User: What surface of the target, a bacterial DUF1877 family protein, does this minibinder cover?
Target: MSMLCSLYRITPEQVTKLKDFPDAIGELVGFTAPPPKVSFLSKLFGKPPKQLSSSGQQFEPVAESDIFELNQAWHILHFLFSGTNAESPWPGGFLISGGEEIGPDQGYGPIRLFDSELSRAVAGFLDTQSFKMLDSAYVASEIEATEIYWKVSSEHTERQRQLEELWSMVKELQTFFEHTVRAGNATLLSIY
Starting binder: NKEEKRNKVFKILKEIIKKPDYSNPEVYYIIQFYITEFIDYFGPDSKDQVDKLLEILRKSKKNAPDEQKRVNRRVVHELYFILRKQ

Co-folded model of the target and the binder:
């Protein structure tokens, strides 16, 4: 069963507020439904559940332009960066570890916060990555021997398609973190 | 035969999820209901099929209006939470 990774760009003001209201992080990343208005069905059934956002929303969800979804590719990318499916040294190990855990478990642990300084370290690491480095690390027998949710191909044409797909995601990661750092913003990382 | 029924319903759900009708603002909630009922009825034997349905669901939002993309992400997150408890 797949584990999914999403990244969210947030402002320093949102970081400060999030540390005051860590349990509201689901509102910010869009996992928590907004409180319903009283509905016709709730009145008919006589016991509408109170929504968890009891004292009012703390956050509007981040904009679509501030979200980047790695989805299932996070673990294979981590392996290509580090040579292991497990923890590896900071900042290259950022997909598995690092940052500050904030709020409740959202699937596979709490969401992790990389403040602007930590996001800059990740951006610096990503800038060292090249297609050639990924190509060299993309070895089917090694990937198949490692517990990673990724179906690698040893067939040349499909292997090259997969590798270009992964490199495109690395370029998007580079852009995401560059824009984050340039604005003095922070990054949230969810695995769910 | 429950396995044969599961496979037939799975094929139907795949087609429904691929092309959501965004003229209906409730489309992703309707899909959530269908996948939830599929999980409840077929139980743990459906896990692999549900994982594939959720992949199709995630991909379906590519051309959705922004409001619908937000609903899709919430629905996917809730369904994965249900699936992982199986």
């Amino acid at each position: 069963m797949s584990m999914l990774c999403s990244l969210y760009r947030i402002t320093p003001e949102q970081v400060t507020k999030l540390k005051d209201f860590p349990d509201a992080i689901g509102e910010l990343v869009g996992f928590t439904a907004p409180p319903p208005k009283v509905s016709f069905l709730s009145k008919l059934f006589g016991k509408p559940p109170k929504q968890l956002s009891s004292s009012g929303q703390q956050f509007e969800p981040v904009a679509e332009s501030d979200i980047f979804e790695l989805n299932q590719a996070w673990h294979i990318l981590h392996f290509l960066f580090s040579g292991t499916n497990a923890e590896s040294p900071w900042p290259g190990g950022f997909l598995i570890s690092g940052g500050e855990e904030i709020g409740p478990d959202q699937g596979y642990g709490p969401i992790r916060l990389f403040d602007s300084e930590l996001s800059r370290a990740v951006a610096g690491f990503l800038d060292t990555q090249s297609f050639k480095m990924l190509d060299s690390a993309y070895v089917a027998s090694e990937i198949e021997a490692t517990e990673i949710y990724w179906k690698v191909s040893s067939e040349h044409t499909e292997r090259q398609r997969q590798l270009e797909e992964l490199w495109s995601m690395v370029k998007e990661l580079q852009t995401f973190f560059e824009h984050t750092v340039r604005a003095g913003n922070a990054t949230l990382l969810s695995i769910y | 035969n429950k396995e044969e029924k599961r496979n037939k319903v799975f094929k139907i759900l795949k087609e429904i999820i691929k092309k959501p009708d965004y003229s209906n603002p409730e489309v992703y909630y309707i899909i959530q209901f269908y996948i939830t009922e599929f999980i409840d009825y077929f139980g743990p034997d459906s896990k692999d099929q549900v994982d594939k349905l959720l992949e199709i669901l995630r991909k379906s939002k590519k051309n959705a209006p922004d409001e619908q993309k937000r609903v899709n992400r919430r629905v996917v997150h809730e369904l994965y939470f249900i699936l992982r408890k199986q």

Model: Binder helices 3 and 4 cover a patch of strands and loops, including the target's N-terminus, acidic Glu64 and Glu69, and aromatic Phe31 and Tyr192. The structures are modeled, so every binding effect here is a prediction. Each step mutates the binder and is compared with the baseline, the best design so far.

User: Quick check on Arg73→Glu/His77→Tyr: gain, loss, or wash?

Model: A large predicted loss, with no reliable pose. In helix 4, Arg73 salt-bridges target Glu64 and Glu69, while His77 packs against target Phe31 and Tyr192. Glutamate probably repels those acids, though the mutations aren't separated.

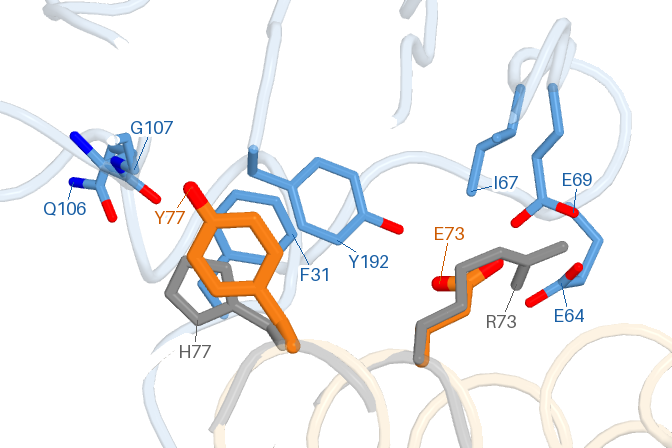
Arg73→Glu/His77→Tyr overlaid on the baseline pose near target Glu64, Glu69 and Phe31, with old side chains gray, new ones orange and target residues blue. In every panel, a dashed line is a polar contact in that particular model; the description keeps to bonds found in a majority of the models.

User: Your verdict on Glu55→Met/Tyr80→Pro: tighter, looser, or the same?

Model: Much looser, as modeled, with no dependable placement. Glu55 in helix 3 has no lasting target contact, but Tyr80 rests on target Leu4. Proline could disrupt helix 4, making it the likelier cause.

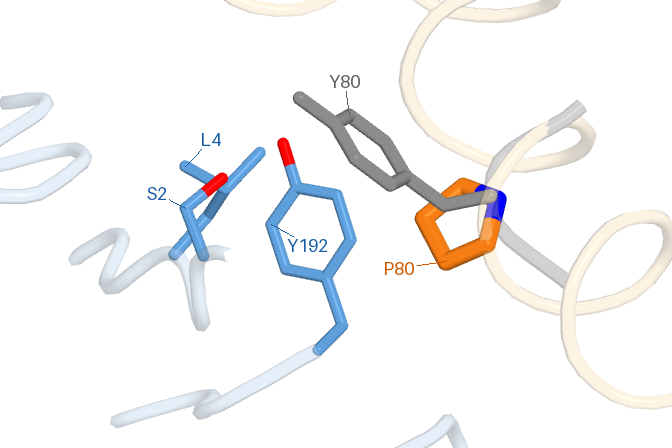
Tyr80→Pro overlaid on the baseline pose near target Ser2, Leu4 and Tyr192.

User: What does Tyr80→Trp do to affinity?

Model: It sharply reduces predicted affinity, and the pose becomes uncertain. The larger ring may not fit where tyrosine meets target Leu4.

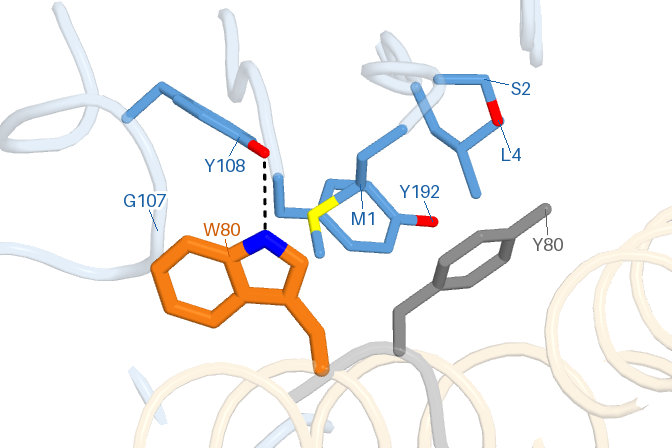
Tyr80→Trp near target Ser2, Leu4 and Tyr192.

User: Is His77→Asn a gain, a loss, or a wash?

Model: A large computed loss. Asparagine still touches target Phe31 and Tyr192 but loses histidine's hydrogen bond to the target's Gln106 backbone, and binder Asp51 leaves target Met1. This site may need a ring that also reaches Gln106.

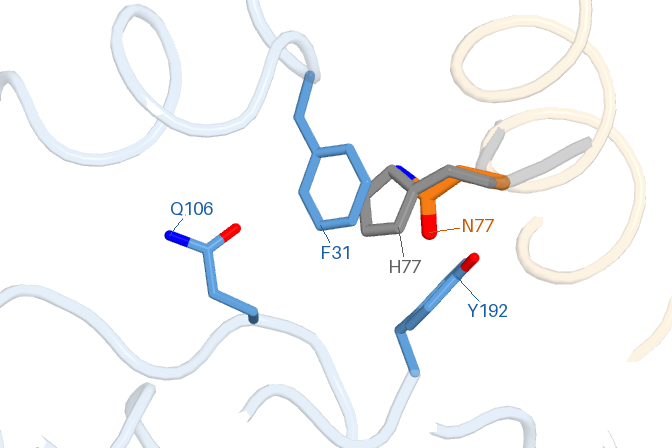
His77→Asn near target Phe31, Gln106 and Tyr192.

User: Tighter, looser, or the same with Asp66→Ser/Lys69→Glu?

Model: Far looser in the prediction, which finds no convincing pose. Both original helix 4 residues lie against target Glu64. Replacing lysine with an acid plausibly creates repulsion, although serine may contribute.

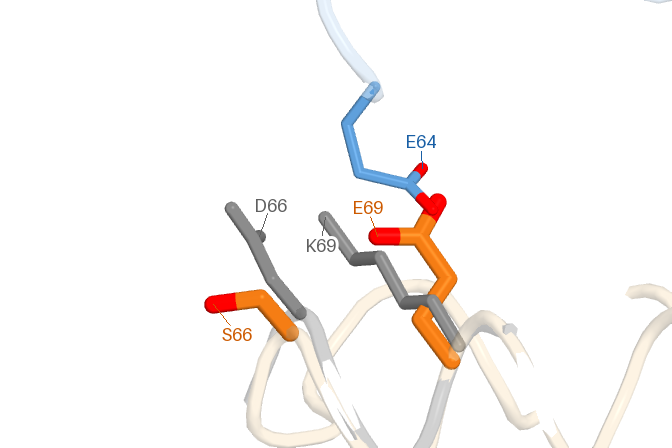
Asp66→Ser/Lys69→Glu overlaid on the baseline pose near target Glu64.

User: How does Phe81→Gln affect affinity?

Model: It raises predicted affinity and joins the baseline. Phenylalanine has no consistent target contact, and glutamine only grazes target Gln106 and Gly107. A polar group may suit that loop, but such light contact explains little.

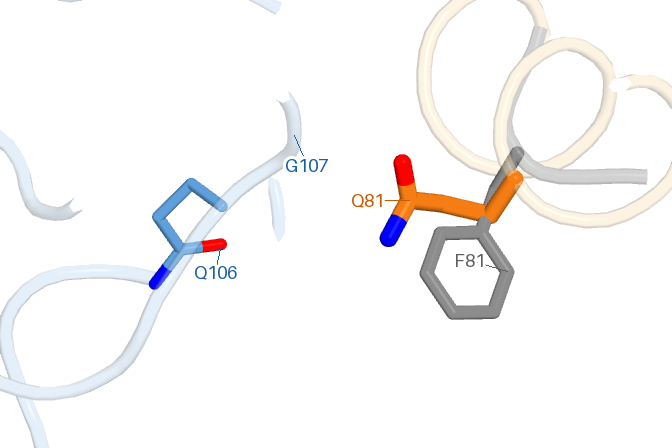
Phe81→Gln near target Gln106 and Gly107.

User: Quick check on Arg70→Tyr/Arg74→Asn: gain, loss, or wash?

Model: A predicted loss. Tyr70 keeps arginine's contact with target Pro61, adds packing on Gly30 and Pro34, and hydrogen-bonds to the Glu27 and Thr32 backbones. Asn74 trades packing on target Phe31 and Thr32 for backbone hydrogen bonds. The new contacts may not repay that packing or the lost positive charges.

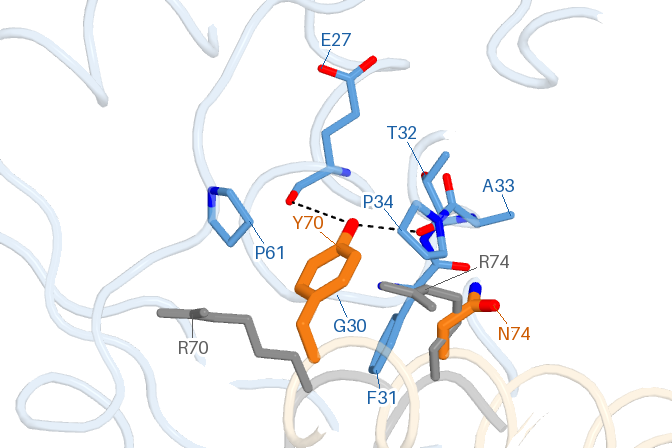
Arg70→Tyr/Arg74→Asn near target Glu27, Phe31, Thr32 and Pro61.

User: Your verdict on Arg84→Met?

Model: Looser, by prediction. Arg84 in helix 4 packs on target Met1 and Tyr108, hydrogen-bonding to Tyr108 and the Ser2 and Tyr192 backbones. Methionine merely brushes Met1, and binder Asp51 loses a hydrogen bond to target Ser2. This baseline seems to rely on that polar network.

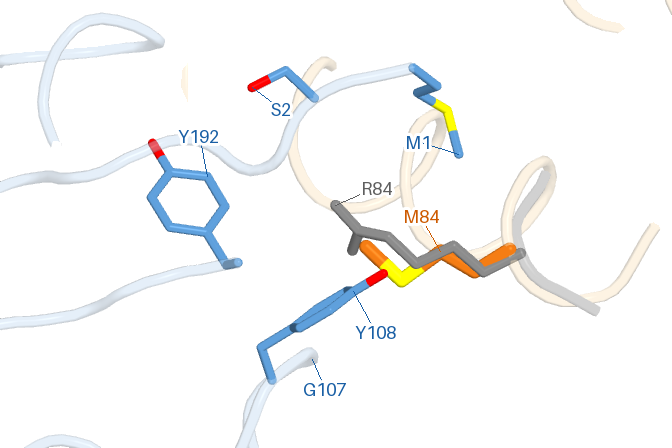
Arg84→Met near target Met1, Ser2, Tyr108 and Tyr192.

User: What does Arg74→Trp do to affinity?

Model: It leaves predicted affinity about the same, so Arg74 stays. Tryptophan retains the packing on target Phe31, Thr32 and Ala33 and adds Pro34. Covering this loop may matter more than carrying a charge.

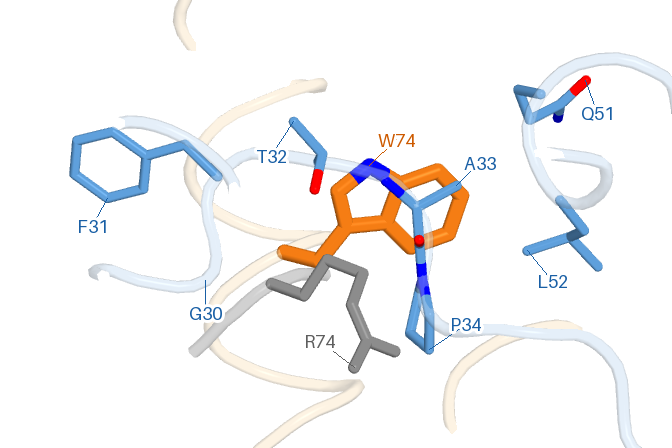
Arg74→Trp near target Phe31, Thr32, Ala33 and Pro34.

User: Gain, loss, or wash for His77→Tyr/Tyr80→Lys?

Model: A predicted gain, and both enter the baseline. Tyr77 keeps histidine's packing on target Phe31 and Tyr192 and hydrogen-bonds to the Gln106 side chain instead of its backbone. Lys80 still touches target Leu4, adds Tyr192 and hydrogen-bonds to the Ser2 backbone. Binder Gln81 now bonds to the target's Gln106 backbone, while binder Arg84 loses its hydrogen bonds. A ring beside a slender hydrogen-bond donor seems to fit, but neither earns the credit alone.

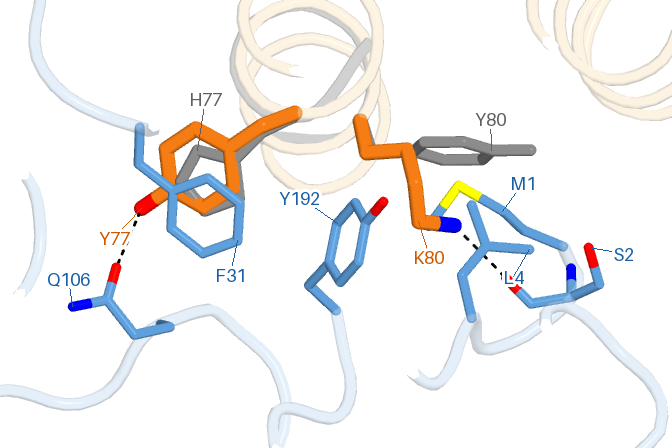
His77→Tyr/Tyr80→Lys near target Ser2, Leu4, Phe31, Gln106 and Tyr192.

User: Tighter, looser, or the same with Arg84→Pro?

Model: About the same, as computed, and Arg84 stays. Proline gives up packing on target Met1, Gly107 and Tyr108, while binder Lys47 and Val50 pick up Met1. With arginine's hydrogen bonds already gone, there may be less to lose, and a proline this near the chain's end probably disturbs little helix.

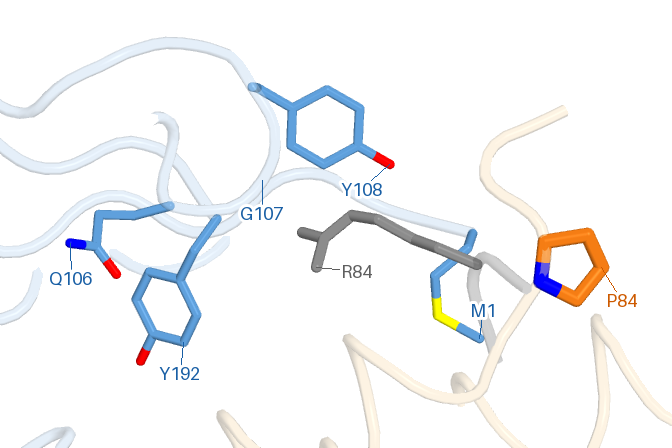
Arg84→Pro near target Met1, Gly107 and Tyr108.

User: How does Asp51→Gln/Glu55→Thr affect affinity?

Model: It greatly reduces predicted affinity. Asp51 in helix 3 hydrogen-bonds to target Ser2 and Tyr149, whereas glutamine keeps only the packing on Met1. Position 55 just skims target Gln72 either way, so losing aspartate's short, charged acceptor is the likelier cause.

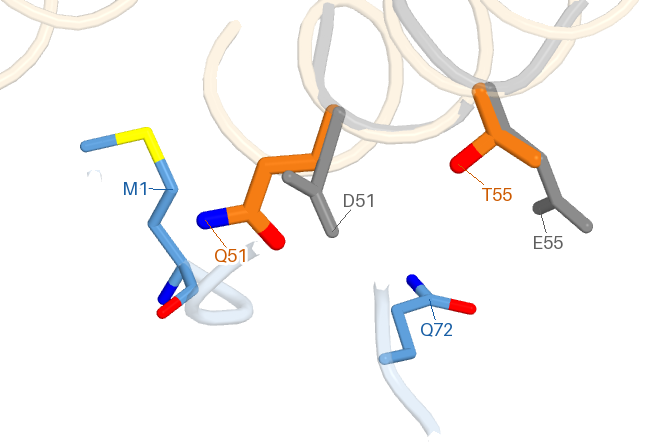
Asp51→Gln/Glu55→Thr near target Met1 and Gln72, with the old binder overlaid on the new pose.

User: Quick check on Arg73→Lys: gain, loss, or wash?

Model: A large modeled loss. Lysine keeps the salt bridge to target Glu69 but leaves Glu64 and Ile67 for Ser6, Tyr8 and Tyr192. Binder Asp51 also loses its hydrogen bonds. Charge alone seems insufficient: arginine's broad guanidinium group can span both acids.

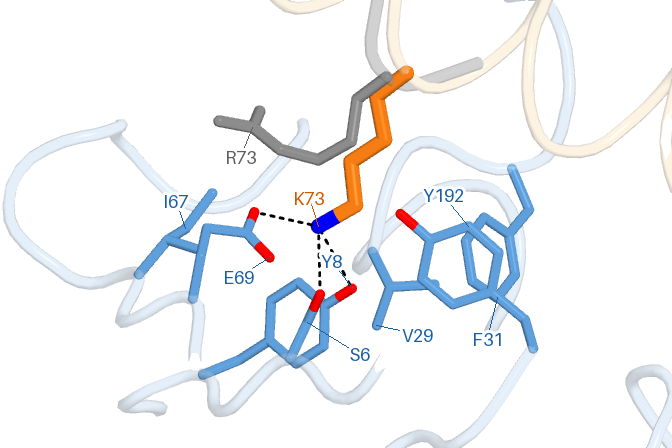
Arg73→Lys near target Ser6, Tyr8, Ile67 and Glu69.

User: Your verdict on Arg70→Trp/Arg74→Asn?

Model: Looser, in the prediction. Arg70 only grazes the target here, while tryptophan packs on target Leu28, Val29, Gly30 and Pro61. Asn74 again gives up packing on target Phe31 and Thr32 for backbone hydrogen bonds, and binder Arg73 leaves target Ile67. Asparagine features in both losing pairs at these positions but is never tested alone.

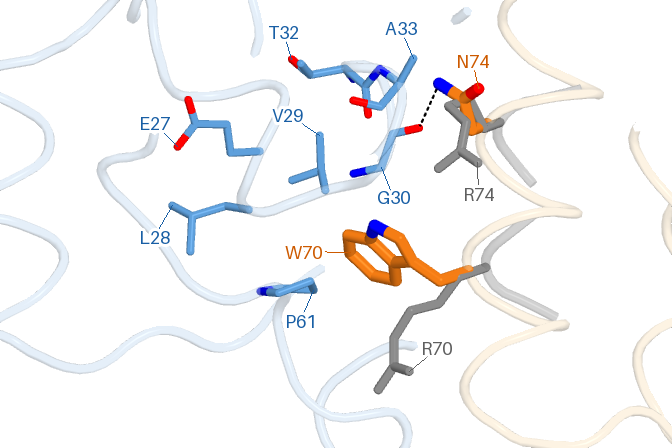
Arg70→Trp/Arg74→Asn near target Leu28, Gly30, Thr32 and Pro61.

User: What does Arg73→Lys/Glu78→Lys do to affinity?

Model: It cuts predicted affinity steeply, leaving no trustworthy pose. Glu78 in helix 4 hardly contacts target Phe31, and lysine there doesn't make up for replacing Arg73, the bridge between target Glu64 and Glu69.

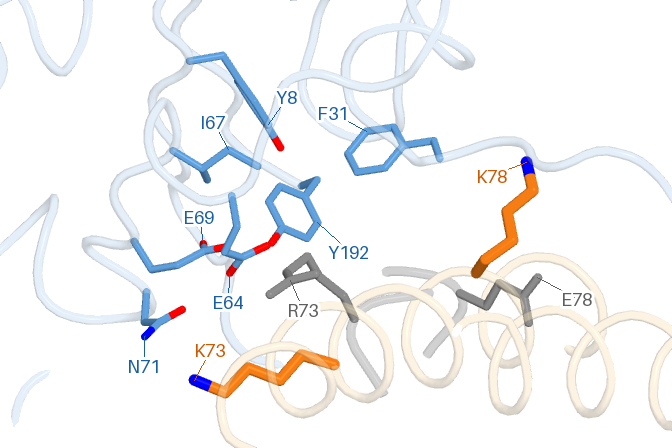
Arg73→Lys/Glu78→Lys near target Phe31, Glu64 and Glu69.

User: Gain, loss, or wash for Arg58→Lys/Tyr77→Arg?

Model: A large predicted loss, with the pose unresolved. Arg58 in helix 3 lies against target Leu4, and Tyr77 against target Phe31, Gln106 and Tyr192. Removing the ring from these aromatic neighbors probably hurts, though Lys58 may too.

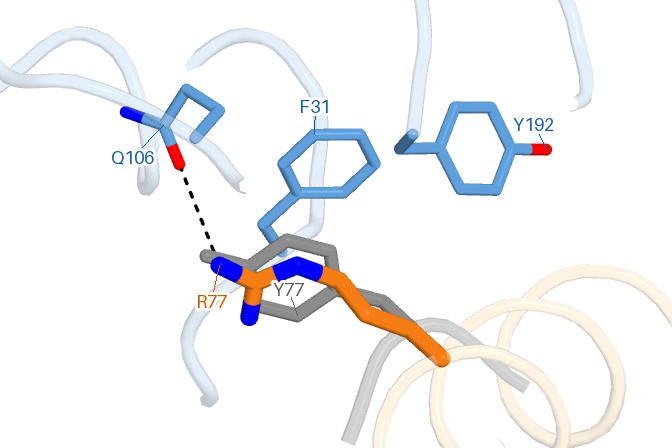
Tyr77→Arg near target Phe31, Gln106 and Tyr192.

User: Which design comes out best?

Model: The one carrying His77→Tyr/Tyr80→Lys/Phe81→Gln. It is predicted to bind far better than the start, with a confidently modeled interface.
Final binder: NKEEKRNKVFKILKEIIKKPDYSNPEVYYIIQFYITEFIDYFGPDSKDQVDKLLEILRKSKKNAPDEQKRVNRRVVYELKQILRKQ

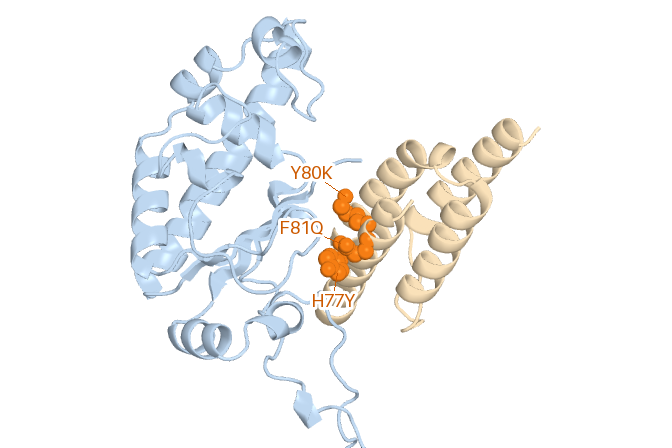
The final complex, with the target pale blue, the binder pale orange and side chains that differ from the start as orange spheres.

User: So what does this target want from a binder?

Model: The predictions favor arginine at binder position 73, bridging target Glu64 and Glu69, and probably aspartate at 51, hydrogen-bonding to target Ser2 and Tyr149. They favor a hydrogen-bonding ring at 77 against target Phe31, Gln106 and Tyr192, best as tyrosine paired with lysine at 80, which reaches target Ser2 and Leu4. Glutamine suits 81, beside target Gln106. Position 74 accepts arginine or tryptophan along the target's Phe31 loop, and 84 tolerates proline once Tyr77 and Lys80 are present.

They disfavor lysine at 73, asparagine at 77, tryptophan at 80 and, in the earlier baseline, methionine at 84. Paired mutations also argue, less directly, against acids facing the target's glutamates, proline at 80, and an aromatic at 70 combined with asparagine at 74, despite the new contacts that pair makes.